# Side-chain replacements in a minibinder against a bacterial TIGR04076 family protein

The target is a TIGR04076 family protein from bacteria.

Target sequence: MSRRPKIKITITDRRGKMGCHRGHHVGEVFDFDEDRGKICPMAMHCAFPYIDILRYGGTIPGQEKGKAEFCCSDADTIMVFEAEIVEQ

Starting minibinder sequence: SERERLRRDIADVKDLIRVLRKAIRNHRLIIDHTPPEAYEPKRMSSETIAMLERNVRRKQAELARLQRELQ

Co-folded model of the target and the binder:
């Protein structure tokens, strides 16, 4: 493959009373490749299986084609993310 | 009141447990639908499930404590 598709990651929800320990907030948008270091490492660990499926053209079971919803693995404040293939 | 605050805390912890359990199910589905040779994504989802399961146990203990305080 000469080029990988762009993946946009958006923080779409927050569950829990407190703010995210990494300072993330709902509405933040990241480019997976350019902004990887700006996203919480625990969240990125949770994200990689989803990103891998999307980049190979797969569909996450039970989810819309080209999209993946996942969350971080924190216990007190859970940030919810949506990864989406962006056409170039 | 204190009791109203405690009831809200209980509801919040129950919500967190539900979200964590949904995440566990999703990672299990990924593992089940991932080709056998794709061991890296399967390993990463398995590690995430282990972390999520530990956090479910922590929240369940917190829930029990809060429910005792409400008595």
């Amino acid at each position: 493959m000469s080029r990988r598709p762009k993946i946009k990651i958006t923080i779409t929800d927050r569950r829990g009373k407190m703010g995210c320990h990494r300072g993330h907030h709902v509405g933040e948008v990241f480019d997976f490749d350019e902004d990887r270091g700006k996203i919480c490492p625990m969240a990125m660990h949770c994200a990689f299986p989803y990103i891998d499926i999307l980049r190979y053209g797969g569909t996450i079971p039970g989810q819309e084609k080209g999209k993946a919803e996942f969350c971080c693995s924190d216990a007190d404040t859970i940030m919810v993310f949506e990864a989406e293939i962006v056409e170039q | 009141s204190e009791r109203e605050r405690l009831r809200r805390d209980i509801a919040d912890v129950k919500d967190l447990i539900r979200v964590l359990r949904k995440a566990i199910r999703n990672h299990r589905l990924i593992i089940d639908h991932t080709p056998p040779e794709a061991y890296e994504p399967k390993r990463m989802s398995s590690e995430t499930i282990a972390m999520l399961e530990r956090n479910v146990r922590r929240k369940q203990a917190e829930l029990a404590r809060l429910q005792r305080e409400l008595q």

All structures and changes in binding described here are computed predictions, not laboratory measurements.

## The binder's second helix and the preceding loop

The predicted binding call for M44F with L52D, both in the binder's second helix, is a gain over the starting design. Phe44 lies against target His45, Phe48 and Pro49, as methionine did, while binder Asp52 turns a packing contact with target Ser73 into a hydrogen bond. Binder Glu62 also no longer sits near the like-charged target Asp76. Either replacement could be responsible, and both are carried forward.

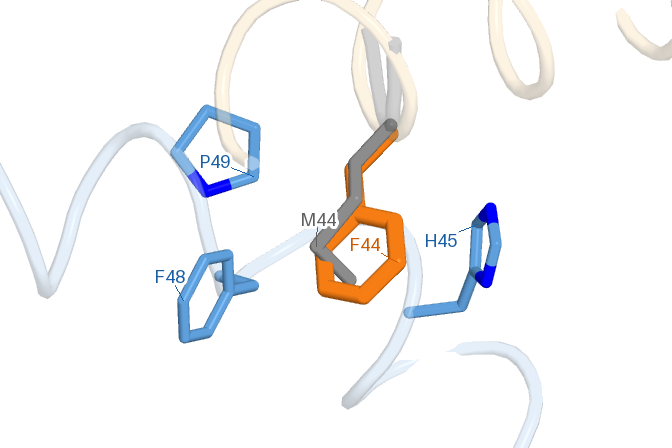
M44F beside target His45, Phe48 and Pro49, with the old side chain gray, the new one orange and target residues blue. In every panel, a dashed line is a polar contact in that particular model; some don't hold up in repeat predictions, and the text doesn't count them.

The modelled effect of the loop replacement E37A on binding, judged against the best design so far, is neutral. Neither side chain keeps a steady hold on the target, which probably explains the indifference. Glu37 stays.

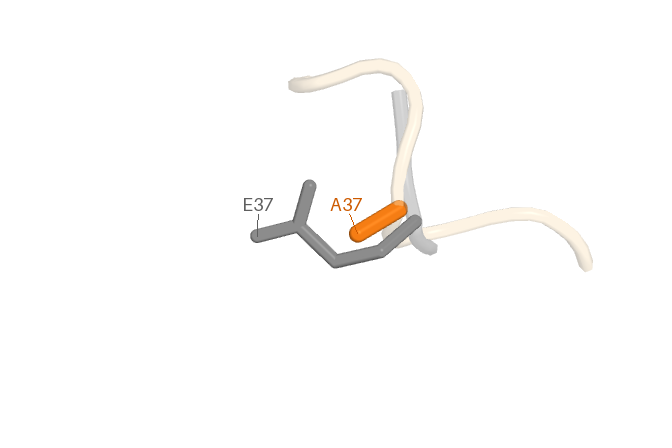
E37A, with no target residue near enough to be drawn.

## The first helix and the target surface around Pro49

Per the model, binding after L20M, in the first helix, moves upward. Leucine rested against target Ile78, whereas the more flexible methionine only grazes it, so the contacts do not explain the gain. Met20 is carried forward.

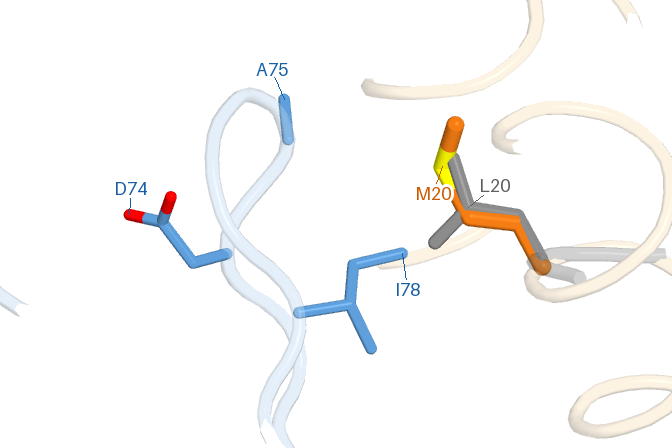
L20M with target Asp74, Ala75 and Ile78.

In silico, the I30T variant's affinity declines relative to the best design so far. Ile30, in the first helix, covers target Pro49, Tyr50 and Ile53; the smaller, more polar threonine reaches only Tyr50. A new backbone hydrogen bond between binder His27 and target Tyr50 apparently cannot offset the lost hydrophobic packing. Ile30 stays.

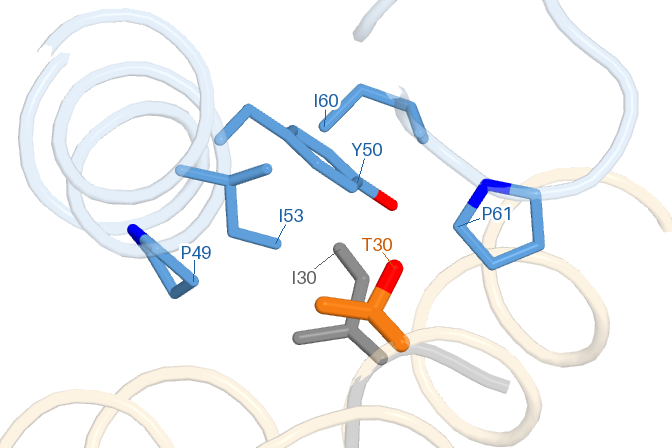
I30T with target Pro49, Tyr50, Ile53, Ile60 and Pro61.

The computed binding call for N26H with F44A is a loss. First-helix position 26 skims target Tyr50 and Gln63 either way, with histidine also brushing Glu69. Ala44 keeps target Pro49 but gives up His45 and Phe48. Elsewhere, binder Glu40 meets target Phe48 and binder Leu29 leaves target Pro61. Removing the ring is a plausible but unisolated cause, and neither replacement is kept.

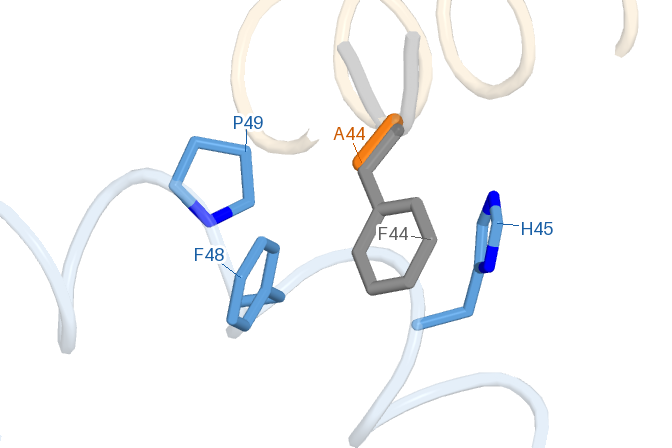
F44A with target His45, Phe48 and Pro49.

The predicted effect of D15A on binding is a reduction. Asp15, in the first helix, lies against target Arg15 and forms a salt bridge with it, while alanine makes no lasting contact. Losing the charge pair seems to outweigh new packing between binder Met20 and target Ala75. Asp15 stays.

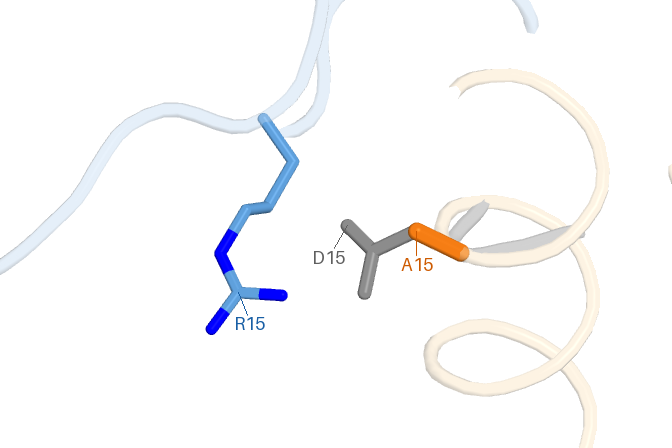
D15A with target Arg15.

## The target's Ser73 loop and flanking contacts

Per the model, binding after A23M with N55L moves sharply downward. Ala23, in the first helix, lightly touched target Cys71, and Asn55, in the second, hydrogen-bonded to the backbone of target Ser73 while resting on Ala75. The variant cannot be placed on the target with confidence, so crowding by methionine and loss of the hydrogen bond remain conjectures. Both replacements are dropped.

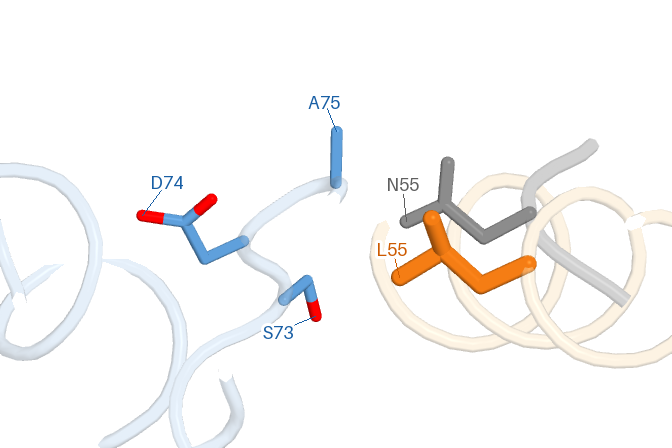
N55L with target Ser73, Asp74 and Ala75.

In silico, the F44Y variant's affinity is on par with the best design so far. Tyrosine meets target His45, Phe48 and Pro49 just as phenylalanine does, suggesting that the ring does the work and the hydroxyl adds little. Phe44 stays.

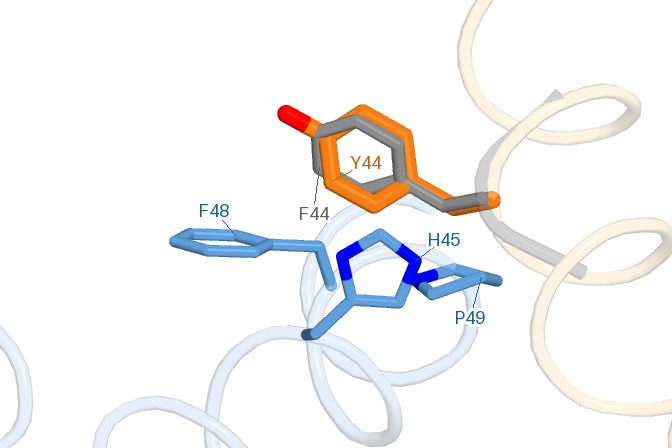
F44Y with target His45, Phe48 and Pro49.

The predicted binding call for K59R, in the second helix, is a large loss. Lysine lies along target Ala75 and forms a salt bridge with Asp76; arginine trades both for a hydrogen bond to the Ala75 backbone. Since the charge is unchanged, side-chain shape and reach appear to matter. Lys59 stays.

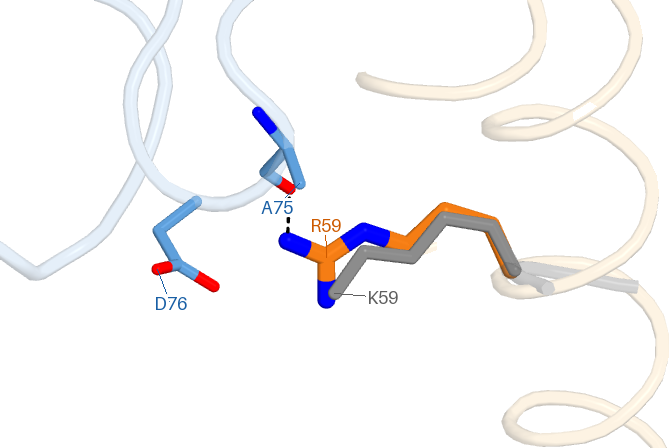
K59R with target Ala75 and Asp76.

The modelled effect of E47Q with N55K on binding is a large reduction. In the second helix, Gln47 preserves glutamate's hydrogen bond and packing with target His45. Lys55 still bonds to the target Ser73 backbone and touches Ala75, and now also leans on Ser73. These contacts do not account for the drop, though the shift toward positive charge might contribute. Neither replacement is kept.

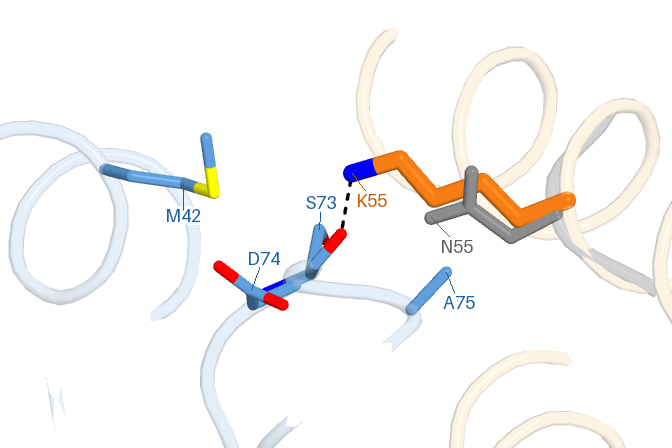
N55K with target Met42, Ser73, Asp74 and Ala75.

Per the model, binding after D9E, in the first helix, moves neither up nor down. Both acids form a salt bridge with target Lys17, whose flexible side chain can presumably accommodate either length. Asp9 stays.

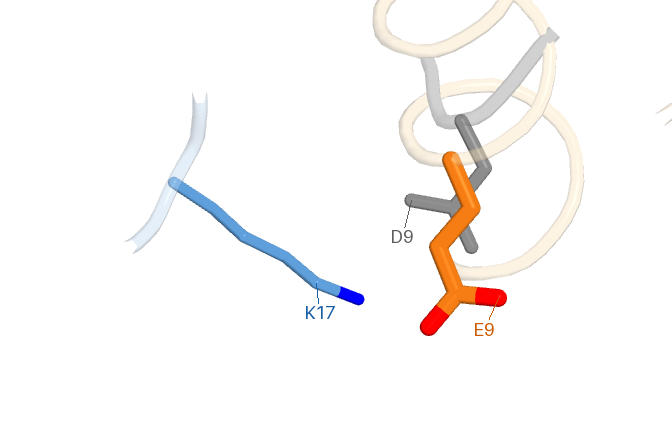
D9E with target Lys17.

In silico, the M51N variant's affinity roughly matches that of the best design so far. In the second helix, methionine's packing against target Ser73 gives way to hydrogen bonds with that residue's backbone and side chain. Binder Asp52 meanwhile loses its own bond to Ser73, so the changes may cancel. Met51 stays.

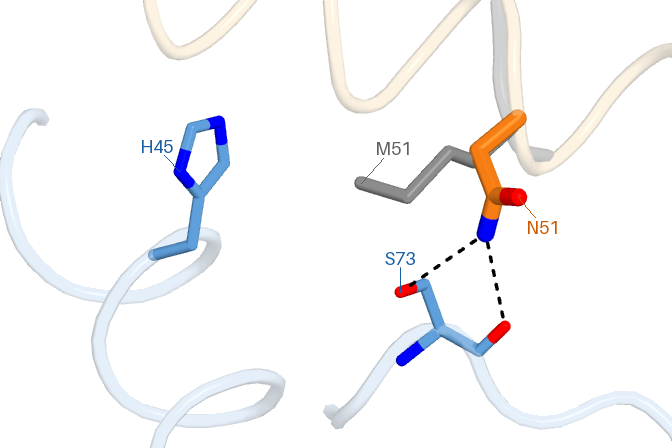
M51N with target His45 and Ser73.

## The target's helical face and the strand bearing Arg15

The computed binding call for I30H is a large loss. Histidine still contacts target Pro49, Tyr50 and Ile53, and binder His27 gains a hydrogen bond to Tyr50, so the contacts alone give no reason. A flat, polar ring probably suits this hydrophobic patch less well than a branched hydrocarbon. Ile30 stays.

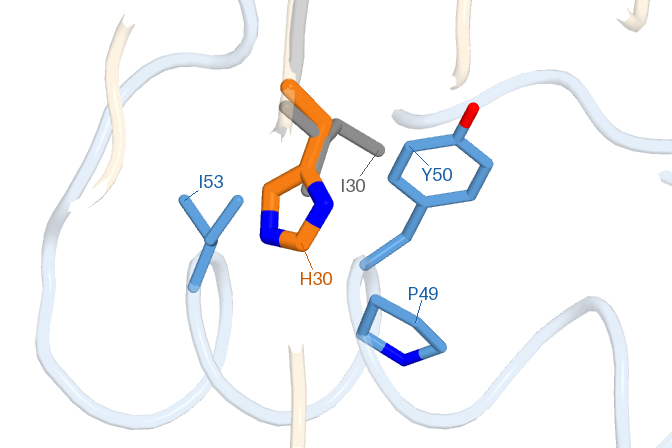
I30H with target Pro49, Tyr50 and Ile53.

The predicted effect of D15K with E47L on binding is a steep reduction. Lys15 puts a positive charge beside target Arg15 in place of the salt bridge, and Leu47 touches target His45 without glutamate's hydrogen bond. Given D15A, position 15 likely bears part of the cost, but the shares are unknown. Both replacements are dropped.

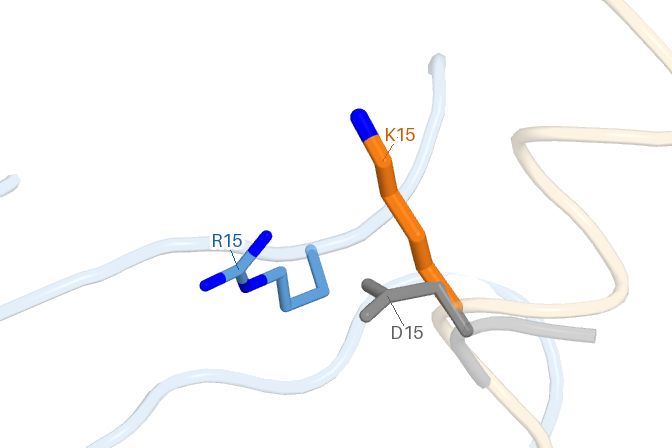
D15K with target Arg15.

Per the model, binding after P41V, in the second helix, moves upward. Valine sits against target Pro49 and target Asp52, as proline did, but binder Met20 now settles on target Ala75 and binder Glu40 on target Phe48. Relieving proline's backbone constraint may let the binder seat more closely. Val41 is carried forward.

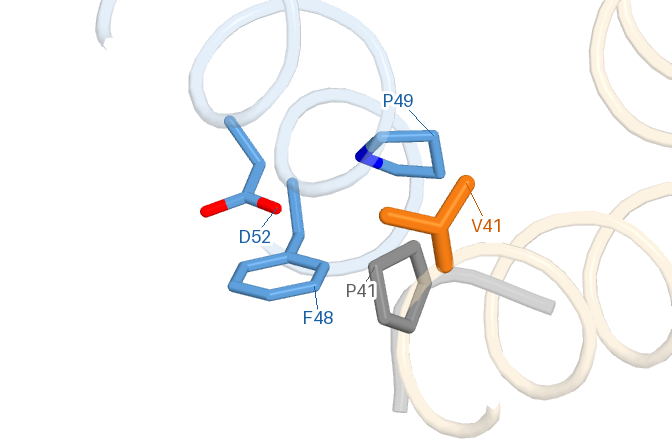
P41V with target Phe48, Pro49 and Asp52.

In silico, the affinity of the variant combining V19W and F44N falls below that of the best design so far. In the first helix, Trp19 keeps valine's contact with target Arg15 but exchanges Ile78 for Val80. Asn44 retains target His45, Phe48 and Pro49, with a smaller, polar surface. Either change could weaken hydrophobic packing, and neither is kept.

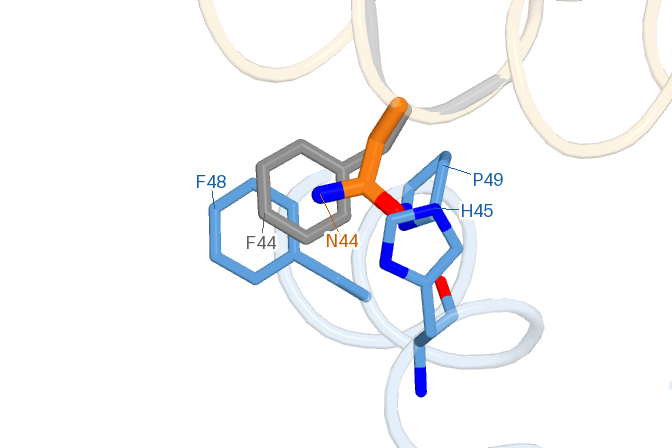
F44N with target His45, Phe48 and Pro49.

The predicted binding call for I30R with D52Q is a large loss. Previously, binder Ile30 covered target Pro49, Tyr50 and Ile53, and binder Asp52 hydrogen-bonded to target Ser73; the variant yields no reliable bound arrangement. A penalty for placing charge on that hydrophobic patch would fit I30T and I30H, although D52Q may contribute. Both replacements are dropped.

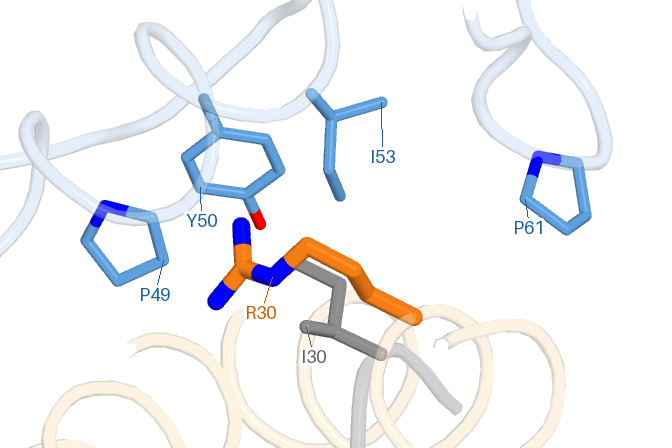
I30R with target Pro49, Tyr50, Ile53 and Pro61.

## The interface as a whole

The best design overall carries L20M, P41V, M44F and L52D. Its interface is modelled with confidence, and it is predicted to bind far better than the starting design.

Final sequence: SERERLRRDIADVKDLIRVMRKAIRNHRLIIDHTPPEAYEVKRFSSETIAMDERNVRRKQAELARLQRELQ

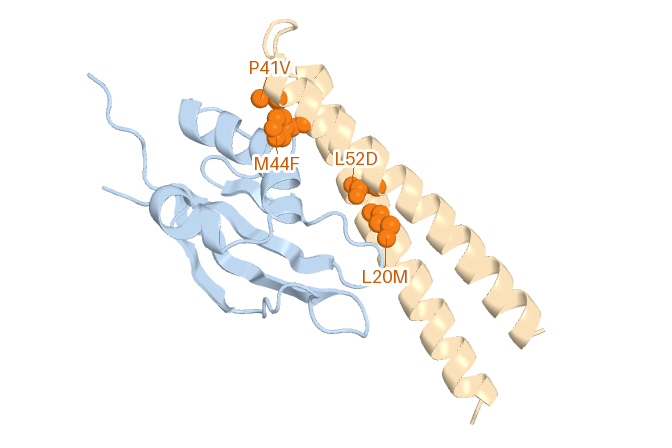
The final complex, with the target pale blue, the binder pale orange and side chains that differ from the start as orange spheres.

The predictions favor nonpolar side chains against the target's helical face: isoleucine at binder position 30 over target Pro49, Tyr50 and Ile53, and valine rather than proline at 41. At binder position 44, phenylalanine and tyrosine serve about equally against target His45, Phe48 and Pro49, though their advantage over other residues rests on paired replacements. Near target Ile78, methionine is preferred to leucine at binder position 20, alongside Leu16 and Val19.

Around this core, the favored binder offers an acid at 15 for target Arg15, either acid at 9 for target Lys17, and lysine at 59 for target Asp76. It also keeps hydrogen bonds from Glu47 to target His45 and from its own Asp52 and Asn55 to target Ser73, although none of these positions was changed alone. Binder positions 37 and 51 tolerate alanine and asparagine, respectively.

The predictions disfavor polar or charged residues at binder position 30, removal of the acid at 15, and arginine at 59. Less certainly, they argue against small non-aromatic residues at 44 and against replacing Glu47 or Asn55.